Nanobody substitutions against a DNA-directed RNA polymerase

The nanobody covers a largely hydrophobic surface, formed mainly by loops, on a DNA-directed RNA polymerase from a viral metagenome. All structures and outcomes here are computed, not measured in the lab.

Target sequence: MDLHPEVKPIFRNEVNDALKQPRITMPFFTKYEFVVLMSARAQQIAEGSKPLVSLDGLRTSDPRFLDRVVRREIEQRKLPYLIRRQLPSGLSEYWSAQELELIW

Starting nanobody: QVQLQESGGGLVQAGGSLRLSCAAAGRVSSLLFIGWFRQAPGKEREFVGTMPWSGDRAYYADSVKGRFIISRDNAKNTVYLQMNSLKPEDTAVYYCAATENEYFLKDDRDYWGQGTQVTVSS

In silico complex, binder last:
């Protein structure tokens, strides 16, 4: 649990309750959410964090190596990040990155 | 600024297939998402599926996943809905819809077509 996600909950009880609420947004990443997650996670790996997936079939010489690693992490639902969506009402929805489909 | 026109609707027997088309015209380069909704008589409009305008992957409602396929012909600015294994409950007016916004709300779209009727007989 104590990974450093890109979005941190204010209180665990409030986040858990929000995760149980009915959602009115779509269960796939927006483009913005994907770009931010990709950038943040790729930087963590470049700074020495261990990938959470097998690197089989990936070449470190590929200029898109980190992109491919992070995409694999997202697709295998390994990233323990929370994503906050602030609705027009001012209320927030919270999504685990593991609940969201990658369609980008 | 963007016009959407559906075609391909009709009457089909249960178990059959039908392919809908949605032609987009105008400032299509500004679109972020395009997809399909449907509305059965006396019911609220229901999300069917969507894809990014500039992408290959689609997201589908559970009720149609595995049976419906969204695809796109970039040269014609046309999006298709291939509907297989049709059931009477798929009977509805099908709408093409698109948006220029990254809205999270499934029923908030900027552009709508006029709809095409699909009727699945038992």
């Amino acid at each position: 649990m104590d990974l450093h996600p890109e979005v941190k909950p204010i209180f665990r009880n409030e986040v858990n309750d929000a995760l149980k609420q009915p959602r009115i947004t779509m269960p796939f990443f927006t483009k913005y959410e994907f770009v931010v997650l990709m950038s943040a996670r790729a930087q963590q790996i470049a700074e020495g964090s261990k990938p959470l997936v097998s690197l089989d079939g990936l070449r470190t010489s590929d200029p898109r190596f980190l992109d491919r690693v992070v995409r694999r992490e997202i697709e295998q639902r390994k990233l323990p990040y929370l994503i906050r969506r602030q609705l027009p009402s001012g209320l927030s929805e919270y999504w685990s990155a593991q609940e969201l489909e990658l369609i980008w | 600024q963007v016009q959407l026109q559906e075609s391909g609707g009709g009457l089909v027997q249960a178990g059959g297939s039908l392919r809908l088309s949605c032609a987009a015209a105008g400032r299509v380069s500004s679109l972020l998402f395009i997809g399909w909704f449907r509305q059965a008589p006396g019911k609220e409009r229901e999300f069917v599926g969507t894809m990014p305008w500039s992408g290959d992957r689609a997201y589908y409602a559970d009720s149609v996943k595995g049976r419906f396929i969204i695809s796109r012909d970039n040269a014609k600015n046309t999006v298709y809905l291939q509907m297989n294994s049709l059931k009477p409950e798929d009977t509805a007016v099908y709408y093409c819809a698109a948006t220029e916004n990254e809205y999270f709300l499934k029923d908030d779209r900027d552009y709508w077509g006029q709809g095409t009727q699909v009727t699945v007989s038992s």

Numbering is sequential along each chain, not by an antibody scheme. Every substitution is in the binder and is made on the running best, initially the starting nanobody.

Problem: What does Tyr59→Leu + Leu105→Ser do?

Solution: It is predicted to impair binding. The binder's CDR2 Tyr59 lies against target Met26, Pro27, Phe28 and Glu101, and its CDR3 Leu105 meets target Ile24. The candidate cannot be placed reliably, perhaps because smaller side chains cover this surface poorly.

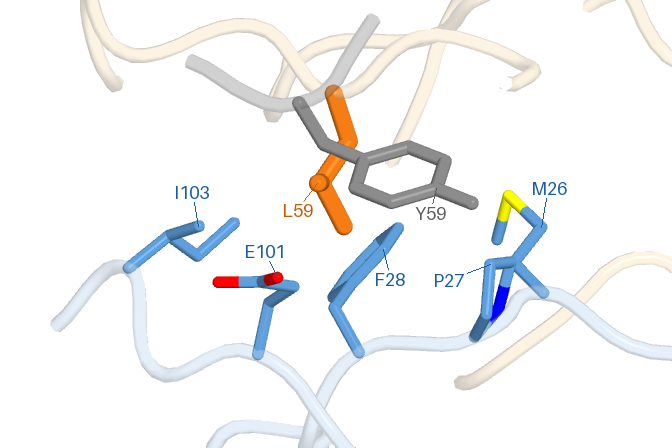
Tyr59→Leu, old side chain gray and new orange, with target residues including Met26 and Phe28 in blue. Dashes in these pictures mark polar contacts in a single prediction; the description keeps to bonds found in a majority of the models.

Problem: How does Glu102→Asp + Phe104→Arg + Leu105→Tyr fare?

Solution: It underperforms in silico. In CDR3, Glu102 and Phe104 both contact target Thr30 and hydrogen-bond to the target backbone, at Tyr32 and Met26 respectively. The new binding position is uncertain, and no single substitution can be blamed.

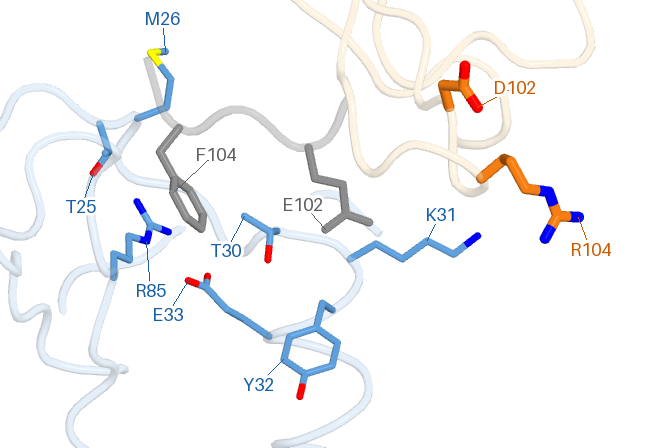
Phe104→Arg + Glu102→Asp, overlaid on the earlier pose, near target Thr30 and Tyr32.

Problem: What follows from Pro52→Glu + Ala58→Lys + Tyr59→His?

Solution: A weaker binder is expected. In CDR2, Pro52 rests against target Ile103 and Trp104, while Ala58 only grazes that isoleucine. No dependable pose emerges; a charged glutamate may suit this hydrophobic patch badly.

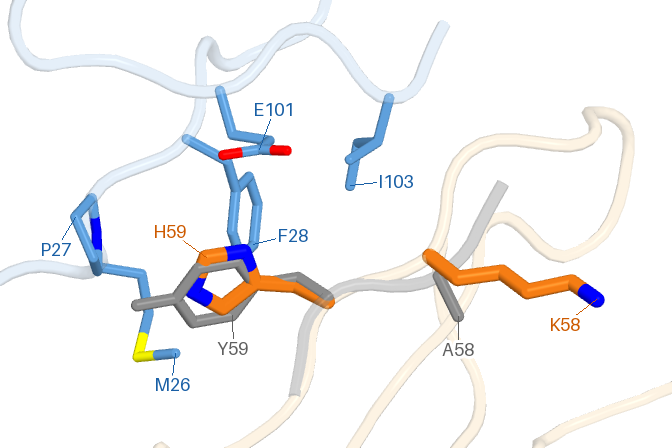
Tyr59→His + Ala58→Lys, overlaid on the earlier pose, near target Phe28 and Ile103.

Problem: Where does Tyr59→His + Glu102→Tyr + Lys106→Met land?

Solution: It comes out behind in the prediction. Three interface residues change together, including CDR3 Lys106 against target Met26. The new contacts are unresolved, but tyrosine may not reproduce binder Glu102's hydrogen bond.

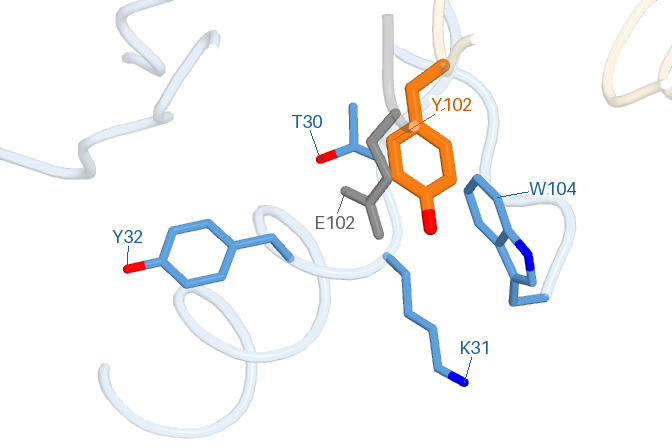
Glu102→Tyr beside target Thr30, Lys31 and Tyr32.

Problem: What about Arg57→Ser + Phe104→Arg + Leu105→Tyr?

Solution: This scores below the running best. Binder Arg57, in CDR2, forms a salt bridge with target Glu75 but also sits near positively charged target Arg71. Serine would give up both attraction and repulsion, and without a trustworthy pose the cause stays open.

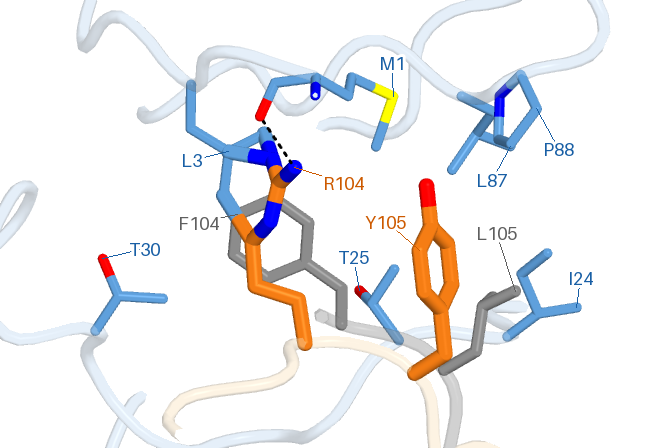
Leu105→Tyr + Phe104→Arg near target Ile24, Thr25 and Leu87.

Problem: How does Arg57→Pro + Tyr59→Phe + Leu105→Ile compare?

Solution: It underperforms in silico, with no settled placement. Proline cannot make the salt bridge to target Glu75 and may strain CDR2, although the two conservative substitutions could also contribute.

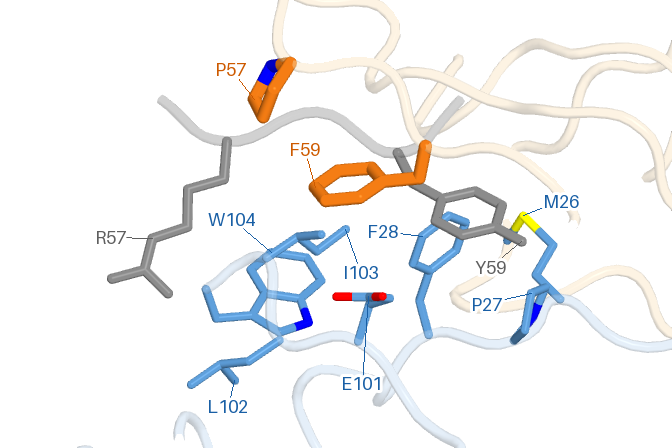
Tyr59→Phe + Arg57→Pro near target Phe28, Glu101 and Ile103.

Problem: What is the effect of Pro52→Leu + Phe104→Gln?

Solution: The pair is predicted to impair binding. Leucine adds bulk beside target Ile103 and Trp104, and glutamine replaces an aromatic residue beside target Thr30. Either might explain why the pose becomes uncertain.

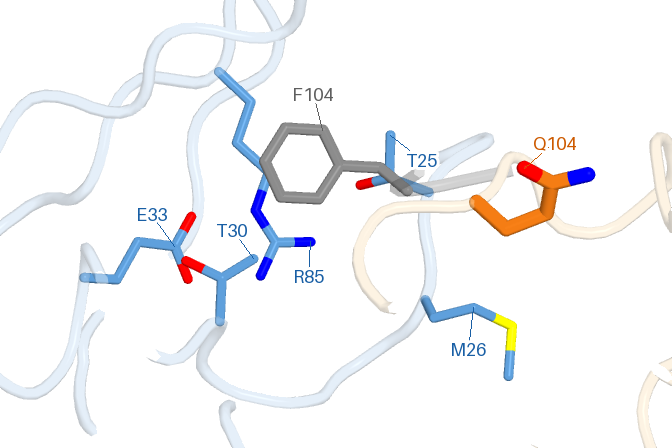
Phe104→Gln near target Met26, Thr30 and Arg85.

Problem: How does Phe33→Met + Glu102→Trp + Phe104→Tyr do?

Solution: It scores below the starting nanobody, which remains the running best. CDR1 Phe33 normally leans on target Phe28 and Trp104. No reliable complex is modelled; losing that ring or crowding target Thr30 with tryptophan may be responsible.

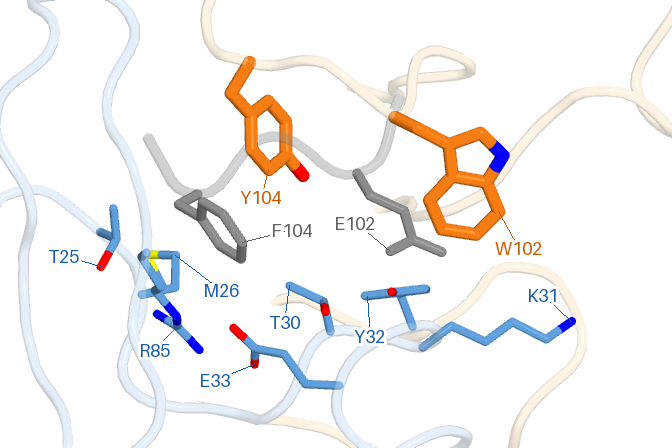
Glu102→Trp + Phe104→Tyr, overlaid on the earlier pose, near target Thr30 and Lys31.

Problem: What happens with Tyr103→Thr + Lys106→Pro?

Solution: It comes out ahead in the prediction and becomes the running best. Binder Tyr103 has no steady contact, whereas threonine brushes target Thr30. Proline keeps lysine's contact with target Met26. These small differences explain little, though proline may stiffen CDR3 usefully.

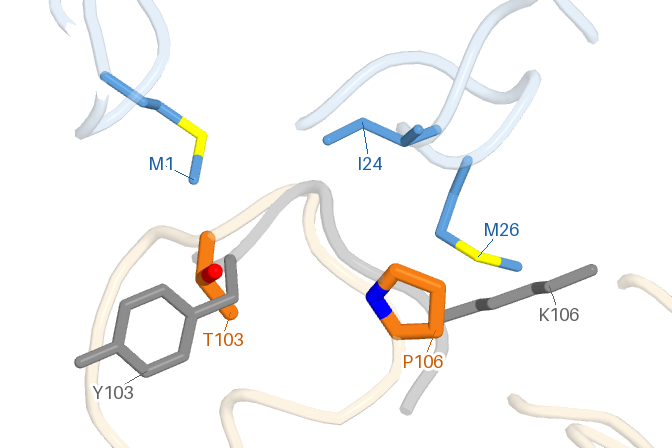
Tyr103→Thr + Lys106→Pro near target Ile24 and Met26.

Problem: What does Pro52→Val + Asn101→Asp do?

Solution: It scores far below the running best and cannot be positioned reliably. Valine may disturb the fit against target Ile103 and Trp104. CDR3 Asn101 has no steady target contact, so any effect of its replacement may be indirect.

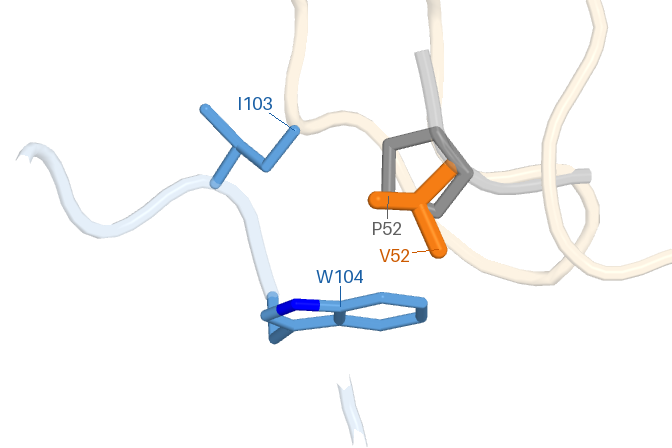
Pro52→Val, overlaid on the earlier pose, beside target Ile103 and Trp104.

Problem: How does Glu102→Asp + Thr103→Ile + Leu105→Tyr fare?

Solution: It outperforms in silico, and all three substitutions carry forward. Binder Leu105 touches target Ile24 and Pro88; the larger tyrosine also reaches Thr25 and Leu87. Binder Asp102 loses glutamate's hydrogen bond to target Thr30 but bonds to the backbone of Tyr32 as well as Lys31. Binder Ile103, like threonine, only skims target Thr30.

Broader packing plausibly helps. Asp102 and Tyr105 also appear in an earlier, lower-scoring candidate, suggesting that its Arg104 or its different CDR3 background matters.

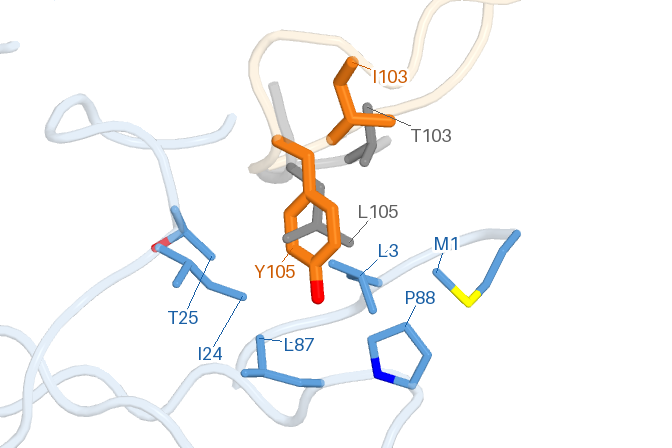
Leu105→Tyr + Thr103→Ile near target Ile24, Thr25, Leu87 and Pro88.

Problem: Where does Phe33→Leu + Gly55→Arg + Phe104→Arg land?

Solution: It comes out behind in the prediction, in a shifted pose. Binder Leu33 trades target Trp104 for Ile103. In CDR2, Arg55 gains a salt bridge to target Glu101, while Arg57 loses its own to target Glu75. Binder Arg104 keeps the backbone bond to target Met26 but approaches target Arg85, where repulsion may outweigh the added contacts.

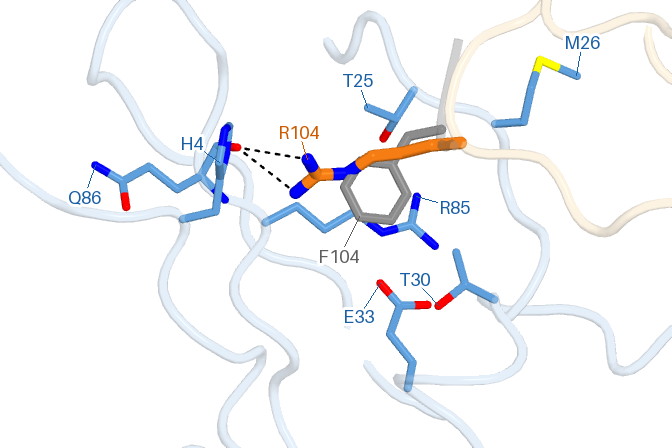
Phe104→Arg near target Met26, Arg85 and Gln86.

Problem: What about Pro52→Val + Phe104→Arg?

Solution: A much weaker binder is expected, and its placement is unresolved. The preceding candidate holds a pose with Arg104, so suspicion falls more on replacing binder Pro52 beside target Ile103 and Trp104.

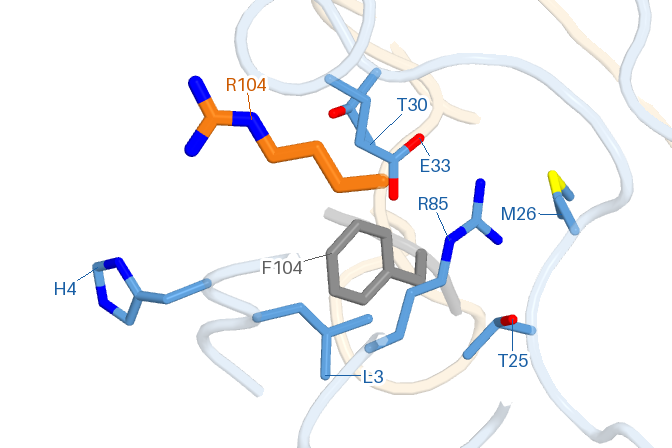
Phe104→Arg near target Thr25, Met26 and Arg85.

Problem: What follows from Tyr59→Thr + Asn101→Asp + Pro106→Ser?

Solution: It is predicted to impair binding severely. Binder Tyr59 and Pro106 both touch target Met26. Small polar replacements would probably cover that methionine poorly, though no dependable pose confirms this.

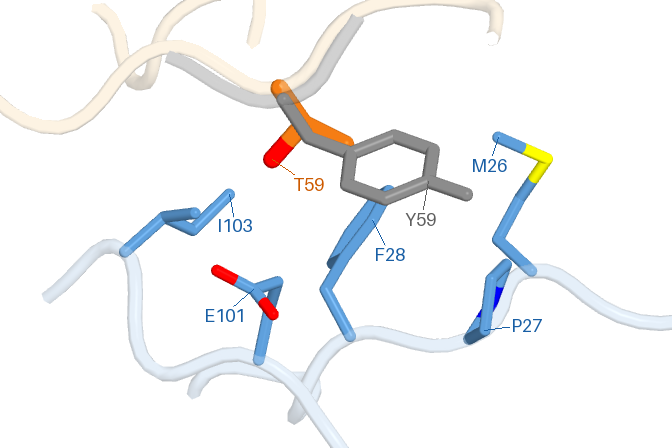
Tyr59→Thr, overlaid on the earlier pose, near target Met26, Pro27 and Phe28.

Problem: How does Phe33→Leu + Ser54→Arg compare?

Solution: It scores above the running best and replaces it. Binder Leu33 keeps target Phe28 and exchanges Trp104 for Ile103, while CDR2 position 54 has no lasting contact before or after. As the pose shifts, binder Leu32 reaches target Ile103 and binder Tyr59 hydrogen-bonds to target Glu101.

Meanwhile, binder Pro52 leaves target Trp104, and binder Arg57 moves from target Glu75 and Arg71 toward Arg77. A better fit around target Ile103 may explain the gain, but neither substitution is tested alone.

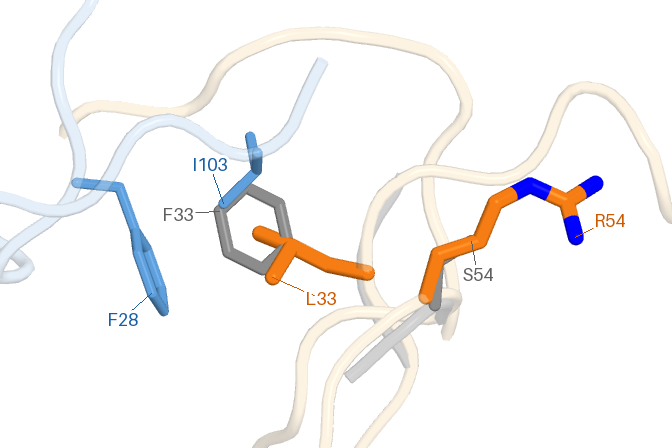
Phe33→Leu + Ser54→Arg, with the old binder overlaid on the new pose, and target Phe28 and Ile103.

Problem: What happens with Pro52→Val + Asn101→Asp + Phe104→Arg?

Solution: It underperforms heavily in silico. Binder Phe104 now lies against target Thr25, Arg85 and Leu87, so arginine could face a like charge. Binder Pro52 and, faintly, Asn101 touch target Ile103. With the new pose uncertain, these effects cannot be separated.

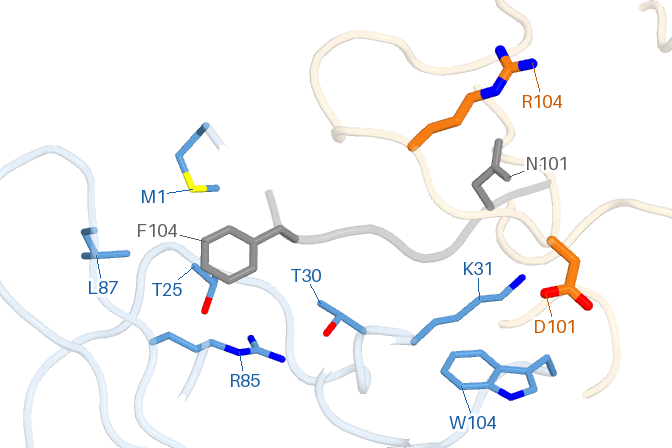
Phe104→Arg + Asn101→Asp, overlaid on the earlier pose, near target Thr25, Arg85 and Leu87.

Problem: What is the effect of Leu33→Tyr + Asp102→Ile + Phe104→Tyr?

Solution: It comes out far behind in the prediction, without a reliable placement. Isoleucine's side chain cannot hydrogen-bond to target Lys31's backbone, and tyrosine at binder position 33 may crowd target Phe28 and Ile103.

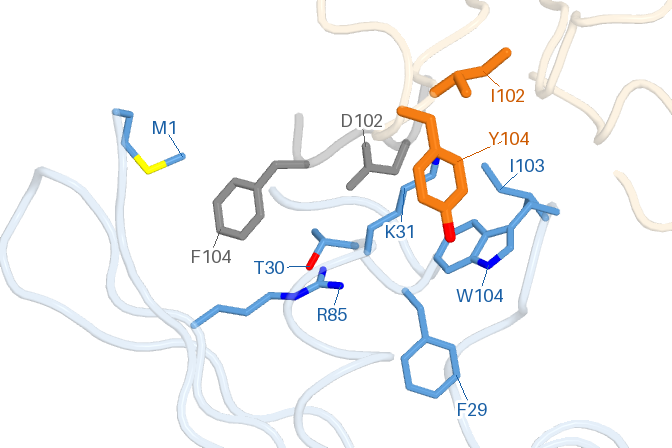
Phe104→Tyr + Asp102→Ile, overlaid on the earlier pose, near target Thr30, Lys31 and Arg85.

Problem: How does Pro52→Val + Glu100→Asp do?

Solution: It scores far below the running best and finds no settled pose. CDR3 Glu100 makes no steady target contact, and every candidate with Val52 falls far behind. This suggests that proline's shape matters beside target Ile103.

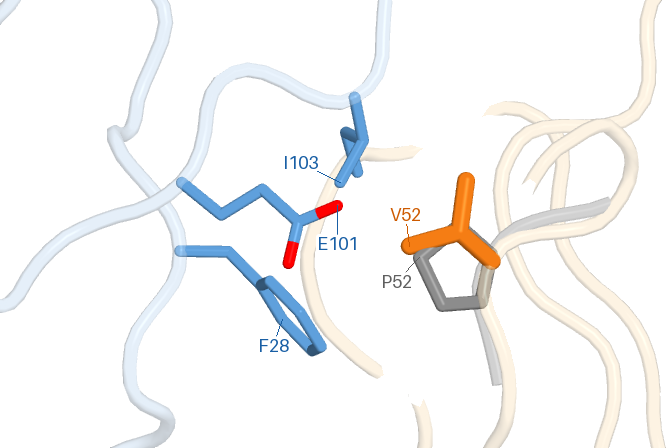
Pro52→Val, overlaid on the earlier pose, near target Phe28 and Ile103.

The overall best carries Phe33→Leu + Ser54→Arg + Glu102→Asp + Tyr103→Ile + Leu105→Tyr + Lys106→Pro. It is expected to be a much stronger binder than the start, with moderate confidence in its modelled interface.

Final sequence: QVQLQESGGGLVQAGGSLRLSCAAAGRVSSLLLIGWFRQAPGKEREFVGTMPWRGDRAYYADSVKGRFIISRDNAKNTVYLQMNSLKPEDTAVYYCAATENDIFYPDDRDYWGQGTQVTVSS

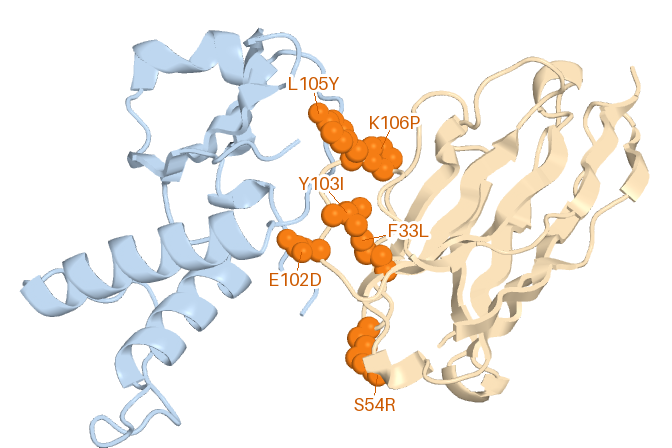
The final complex, target pale blue and binder pale orange, with side chains that differ from the start as orange spheres.

The predictions favor hydrophobic cover for target Met26, Phe28 and Ile103. Binder Phe47, Ile103 and Pro106 surround the methionine; binder Leu33, Thr50, Tyr59 and Ile103 meet the phenylalanine; and binder Leu32, Leu33 and Pro52 cover the isoleucine. In CDR3, they favor a short acidic Asp102 bonded to target Lys31's backbone, Phe104 paired backbone to backbone with target Met26, and aromatic Tyr105 over target Ile24 and Thr25.

The predictions disfavor candidates that replace binder Pro52, Tyr59 or Phe104, or that put an aromatic or hydrophobic residue at binder position 102. Positive charge beside target Arg85 also appears worth avoiding. Because substitutions always come in groups, each of these preferences remains an inference.